The target is a type III secretion system chaperone from Burkholderia ubonensis, possibly a single domain of the full protein. Its site combines an exposed β-strand edge with the neighbouring helical surface and a connecting loop.

Target sequence: MVTSEQLSNIIASIGPQIDDVVRIFQGNESKWTVQFSDIDIDIEFDEAEERLHFSTVVGPLLEWRKTEILELLLTYSLLHKETGGVRMAMTSVGGDVVQLFDVMVSRIDPGMLTEILSRLVENTKIWQAFFSAADLSATNTAPQLMLNNWFRI

Starting 83-residue minibinder: ERVLFQRSLWKEVARELGEDPDEAIEKARGDAIGYMLEIHKRAAEHAGMTLAEYARAKGARVRASDSDEEIVDKIAEHHARQQ

Structure prediction before any mutation:
């Protein structure tokens, strides 16, 4: 059985391995935050389901682009092969867009965690650029996240 | 709230020891939390201080009853508040 302390050790170990990581802190026995220079990733251990949940705030939507982007996000959700299990949601009606991912805790080691966090950061930055760019309405390409084969399960 | 890693503090302590901050990453492989405790102990010894005295010199408030791990946690928390 994986303990909070074992998870803390694994999560802390990614700090030295990823240059963009500024700080890592633990909020309680089941919650951690990995701070990158521009992006925070929140990690929560669901002990009952034995899963780690990853959450990243992407940001708000511009009101005049809201319908367009929400339709794209719903379309993105259909493309499970292309998302690798990443989900997009809103914190509330009119809230921020968040990027979600989860994995069985049994599959986590420092290398796997490094890969997950690096890919989530890259994907979040692509979405943020897409949300803020005035000219992106000409592109139909949603951010793509190619994860290794064991995310397929 | 417990700070498990803080890059700016890591680099600061490595510099106090006269070590290359970037090479400290190789030394941390396998046990980042343990290495962080160890470099603070070494930095205190290098400065001729107890770990508690070192923490107070860094601006952290520590108690006589604090363990070495608790002292290092308080150094990291104090440093984080200044960022």

Every structure and binding change here is a computational prediction, not an experimental observation. The binder's first strand pairs with target V22, I24 and Q26, while its helices rest against target N9, A12 and P16. Mutations are always in the binder, and each variant is compared with the parent sequence, the best design up to that point.

The first variant, F5H with R7N, underperforms in silico. Histidine keeps the backbone pairing with target I24 but loses phenylalanine's packing on V21 and V22. Asparagine gives up arginine's hydrogen bonds to the target backbone at G15, I18, D19 and V21. Either loss could be responsible.

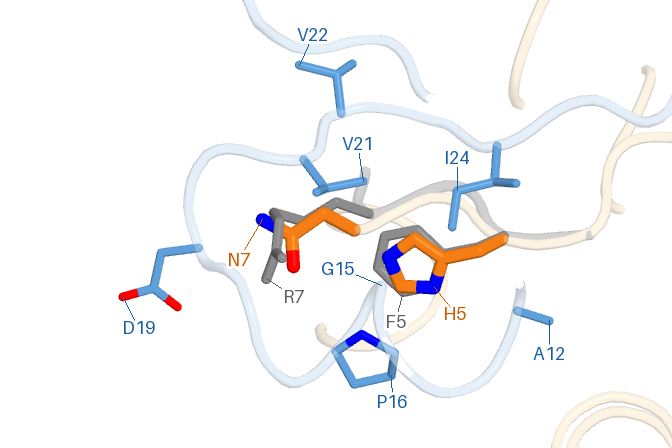
F5H and R7N near target G15, P16, D19, V21, V22 and I24, with old side chains gray, new ones orange and target residues blue. Each close-up shows one of several predicted models, with close polar atoms joined by dashes; a bond that most other predictions lack is treated as absent in the text.

R7M with A32L is predicted to be neutral, and the parent sequence stays. Methionine also lacks arginine's side-chain hydrogen bonds, though it still lies against target D19. Leucine adds target S13 to alanine's contacts with A12 and P16, which may compensate.

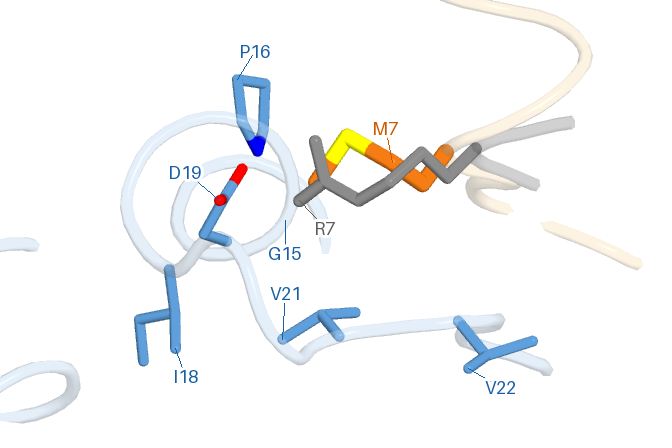
R7M beside target G15, I18, D19, V21 and V22.

Combining R2S, L4K and R7I is predicted to be strongly deleterious. No reliable binding arrangement emerges. All three original residues pair with the target strand, and lysine would put a charge where leucine sits against target A12 and I24, but the individual effects cannot be separated.

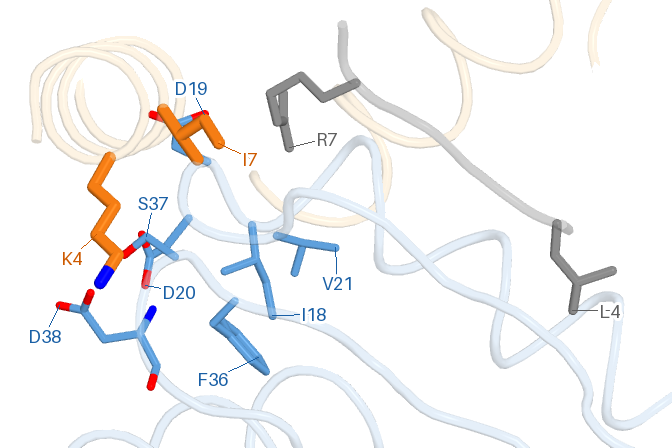
R7I and L4K, overlaid on the parent pose, with target I18, D19, D20 and V21.

L4W with F5T underperforms badly in silico. The model cannot place this binder with confidence. Tryptophan may crowd leucine's space, while threonine is probably too small to span target G15, P16, V21 and I24 as phenylalanine does.

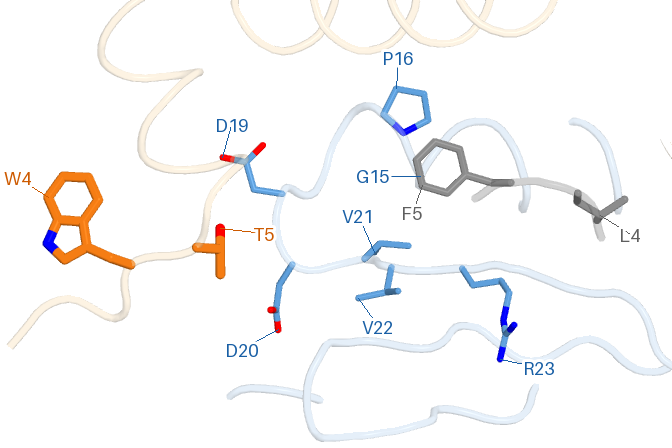
L4W and F5T, overlaid on the parent pose, with target G15, P16, V21 and V22.

For L4E with F5I, the prediction is strongly deleterious. The pose is again uncertain. Glutamate would be costly to bury on a largely nonpolar patch, and branched isoleucine may be a poor substitute for a flat ring.

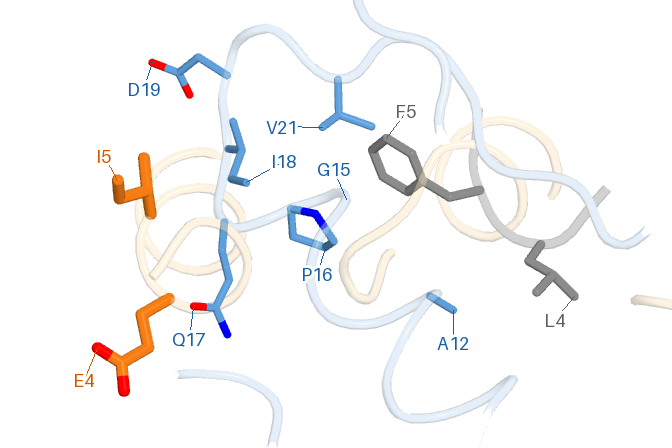
F5I and L4E, overlaid on the parent pose, with target A12, G15, P16 and V21.

F5Q with I25V falls far below the parent sequence in silico. Both original residues touch target P16, so a polar amide and a shorter side chain could weaken the same patch. Without a dependable pose, this remains an inference.

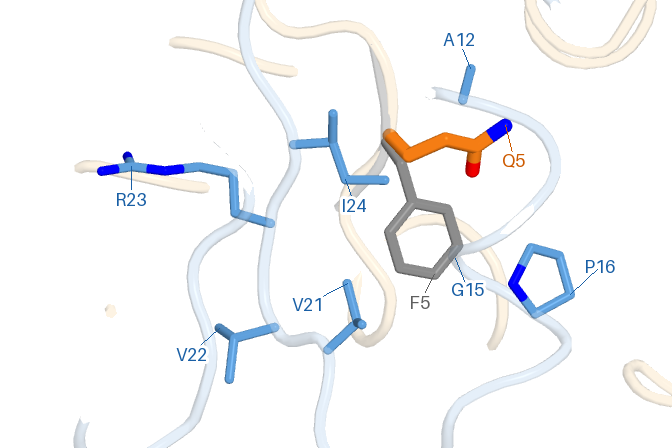
F5Q near target A12, G15, P16, V21 and I24.

R2D with A80W is predicted to be highly deleterious. The variant has no convincing docked structure. It reverses the charge of a residue paired with target Q26 and puts a large ring where alanine meets target R23, and either change might disturb binding.

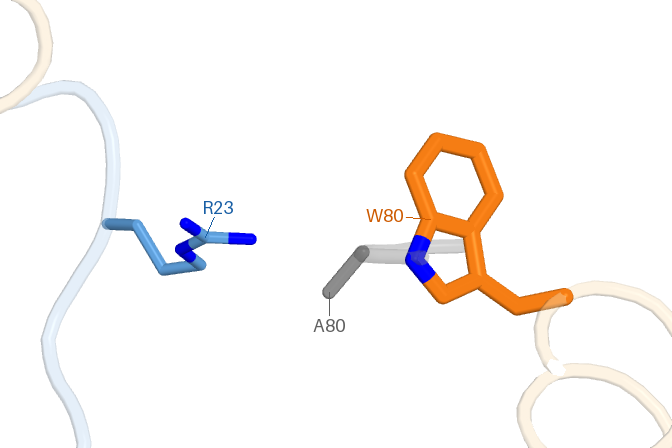
A80W, overlaid on the parent pose, beside target R23.

V3F with I25V outperforms in silico. Valine at position 3 only grazes the target strand, whereas phenylalanine lies against target R23 and F25, partners well suited to an aromatic ring. Binder V25 keeps the contact with target P16, and binder A80 loses R23. The ring is the likelier source of the gain, though it is not tested alone. Both mutations carry forward.

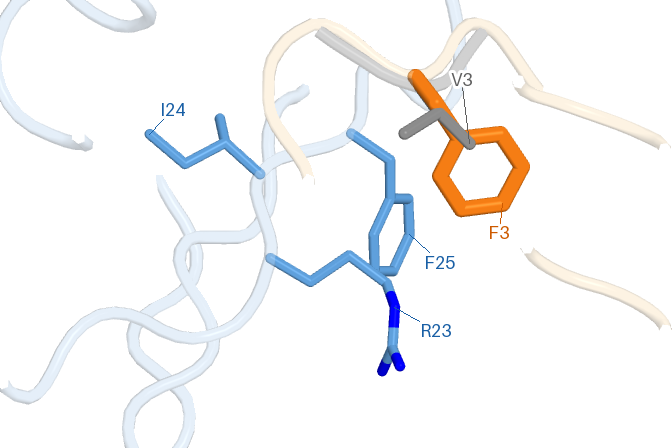
V3F beside target R23, I24 and F25.

The pair F5Y and Q83R is predicted to be strongly deleterious. Tyrosine retains most of phenylalanine's contacts, losing target V22, and position 83 remains at the fringe of target R23. A poorly accommodated hydroxyl or charge repulsion could contribute, but the contacts hardly explain so large a drop.

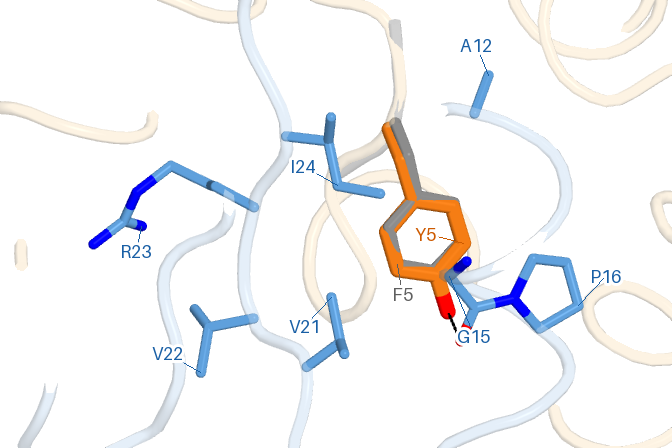
F5Y near target G15, P16, V21, V22 and I24.

Q6D alone is predicted to be beneficial. Glutamine already rests against target R23, and aspartate keeps that contact while adding a salt bridge. Binder A80 is back in contact with R23 too. Charge pairing is the natural explanation, and D6 enters the parent sequence.

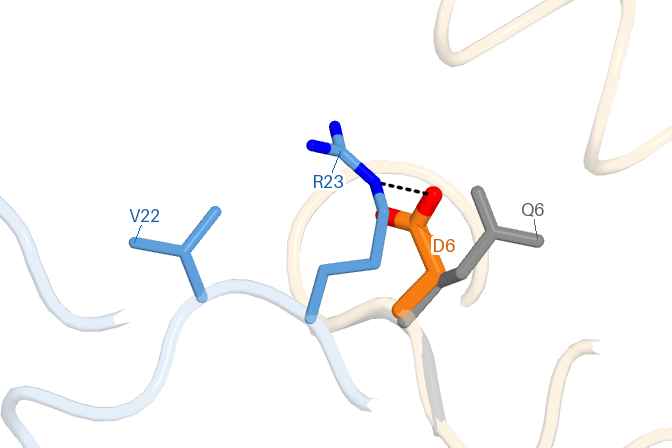
Q6D beside target V22 and R23.

F3V with F5Y underperforms in silico. Returning to valine removes the packing on target F25, and tyrosine loses target V22 and R23. Binder R2 also loses its salt bridge to target E5, so several contacts may share the cost.

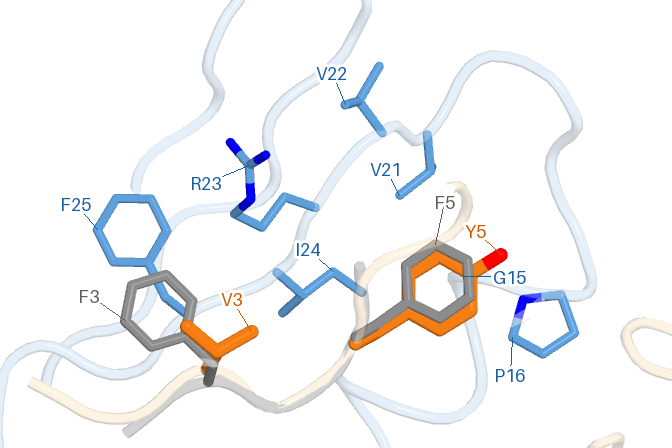
F5Y and F3V with target P16, V21, R23, I24 and F25.

D6Q with H79G is predicted to be severely deleterious. The salt bridge to target R23 disappears, as does binder A80's contact with that residue. H79 has little target contact to lose, but glycine could loosen the last helix, which holds A80.

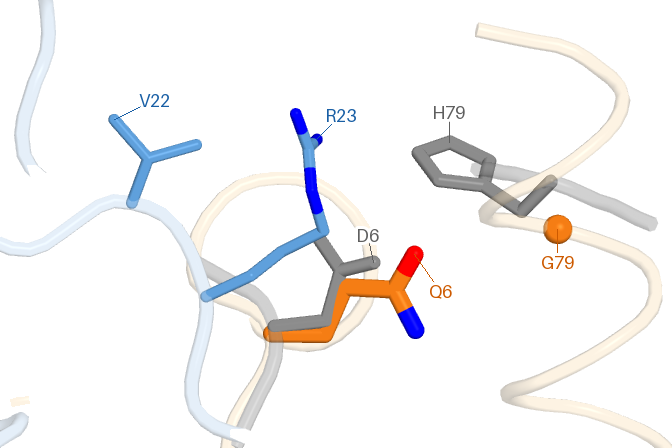
D6Q and H79G near target V22 and R23.

A variant carrying D6Q, W10I and R29K outperforms in silico. The salt bridge is lost here too, and isoleucine gives up tryptophan's marginal contact with target P16. Lysine keeps arginine's packing on P16 and Q17 without its hydrogen bond to the P16 backbone. Binder L4 gains target Q26 and binder A28 gains P16, suggesting a better seating, though the contacts do not clearly explain the result. All three mutations are kept.

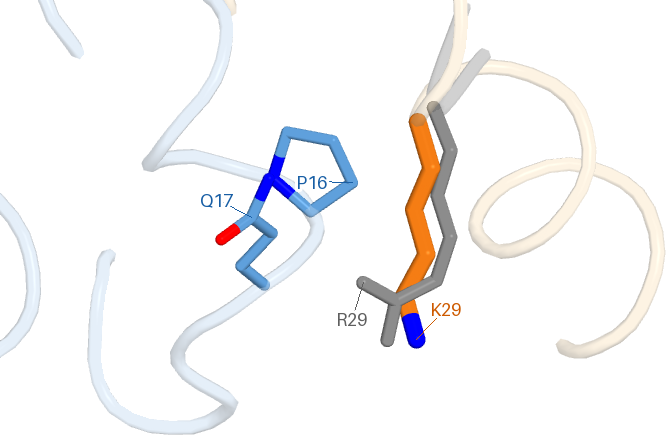
R29K beside target P16 and Q17.

F3N with Q6L is predicted to be deleterious. Asparagine trades the ring's packing on target F25 for a hydrogen bond to R23, while leucine touches R23 as glutamine does. Binder E1 gains a salt bridge to R23, but binder R2 loses its own to target E5. The new polar contacts apparently do not cover the losses.

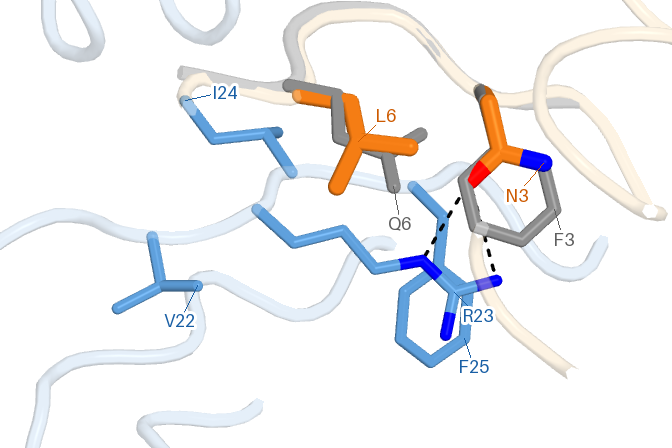
F3N and Q6L beside target R23, I24 and F25.

In silico, F3M with L4Y underperforms by a wide margin. Methionine covers target R23 and F25, and tyrosine adds hydrogen bonds to target S8, Q26 and W32. However, binder R2 loses its bridge to E5 and a hydrogen bond to Q26, and binder I33 loses target S8. The bulkier tyrosine may gain its contacts by displacing its neighbours.

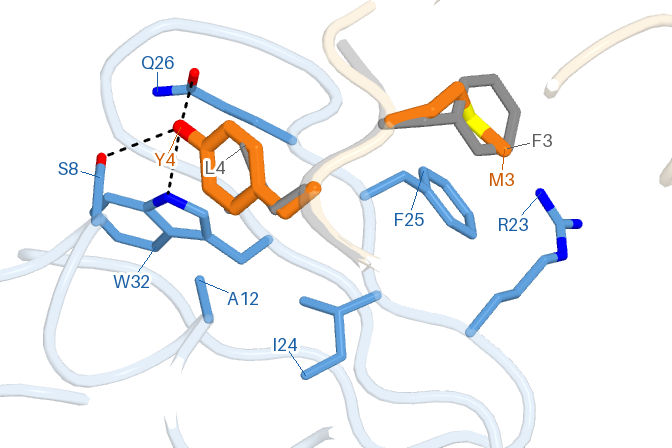
L4Y and F3M with target S8, R23, F25, Q26 and W32.

Together, F3D, R7W and A80W are predicted to be strongly deleterious. Aspartate bridges to target R23 but abandons F25. W7 keeps only the backbone pairing with target V22, losing arginine's hold on the loop. W80 extends to target V22 and Q35, evidently without making up the difference.

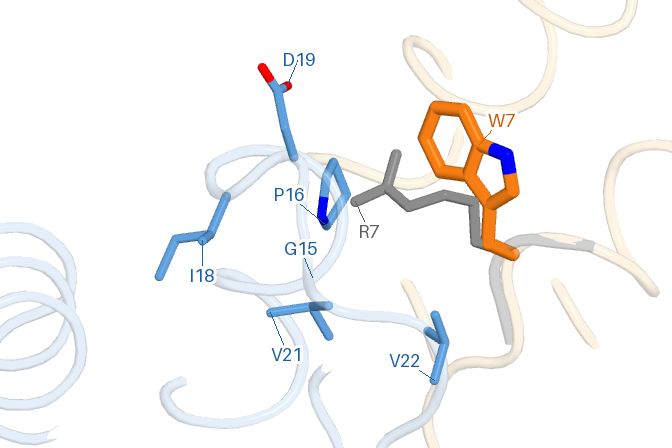
R7W near target G15, I18, D19, V21 and V22.

F5Y with I33L underperforms in silico. Tyrosine touches the same target residues as phenylalanine, while leucine keeps target N9 and A12 but loses S8. Each variant with Y5 fares worse than its parent, which hints at a cost for the hydroxyl, although another mutation always accompanies it.

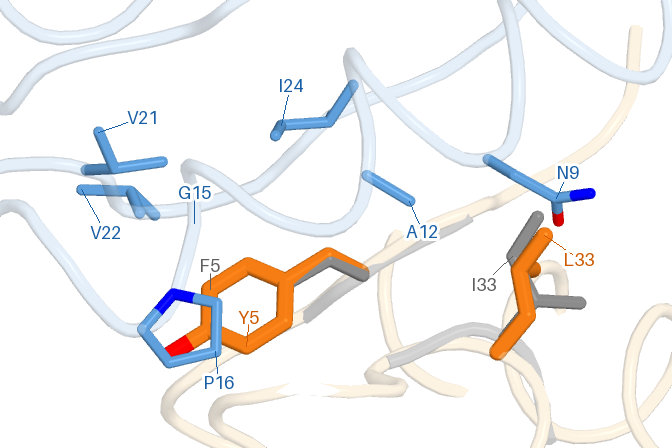
F5Y and I33L with target N9, A12, G15, P16 and I24.

E1D with Q6D is predicted to be beneficial. The shorter D1 largely withdraws from target F25, while D6 restores the salt bridge to target R23. Binder R2 now packs against target Q26 in place of binder L4. The earlier result for Q6D alone points to the salt bridge as the likely contributor. Both mutations are retained.

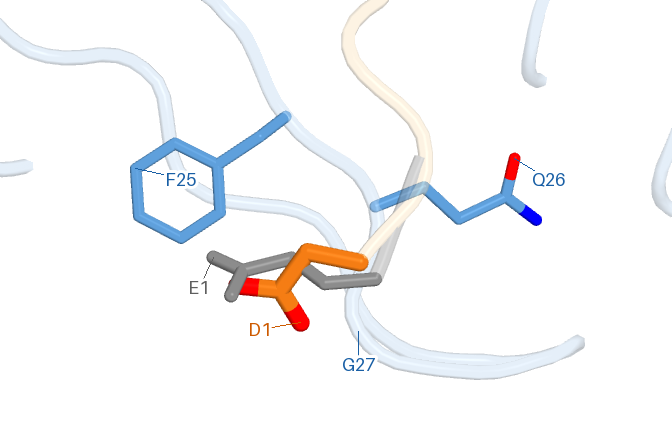
E1D near target F25, Q26 and G27.

This last variant is the best overall. With E1D, V3F, Q6D, W10I, I25V and R29K, it far outperforms the starting design in silico, and its interface is modelled with confidence.

Final sequence: DRFLFDRSLIKEVARELGEDPDEAVEKAKGDAIGYMLEIHKRAAEHAGMTLAEYARAKGARVRASDSDEEIVDKIAEHHARQQ

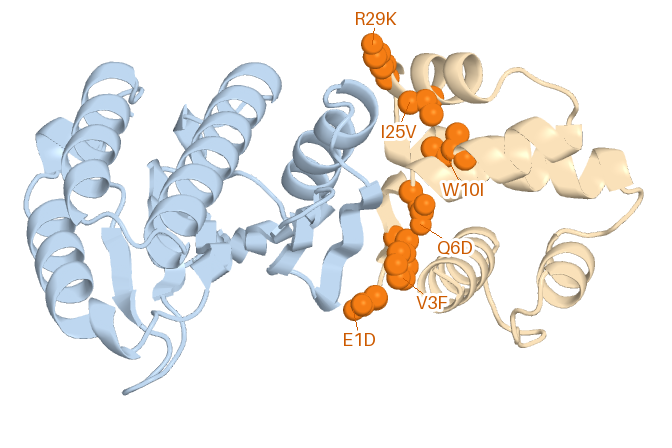
The final complex, with the target pale blue, the binder pale orange and side chains that differ from the start as orange spheres.

The predictions favor a binder that pairs its backbone with target V22, I24 and Q26 and presents matching side chains on both faces of its strand. On one face, binder L4 offers a medium-sized hydrophobe to target S8, A12 and I24, and F5 lays an unsubstituted ring against G15, P16, V21 and I24. On the other, an aromatic at position 3 covers target R23 and F25, and aspartate at 6 pairs with R23. Binder R2 bridges to target E5. Binder R7 hydrogen-bonds to the backbone around the target loop, although methionine is tolerated there alongside A32L. Binder V25, A28, K29, A32 and I33 supply nonpolar packing along the target helical surface from S8 to Q17.

The predictions argue against charged or aromatic residues at binder position 4, replacing F5, small or polar residues at 3, glycine at 79 and tryptophan at 80. These cautions come from combined mutations, so each is tentative. Extra hydrogen bonds or salt bridges do not reliably improve predicted binding when existing contacts are lost to make them.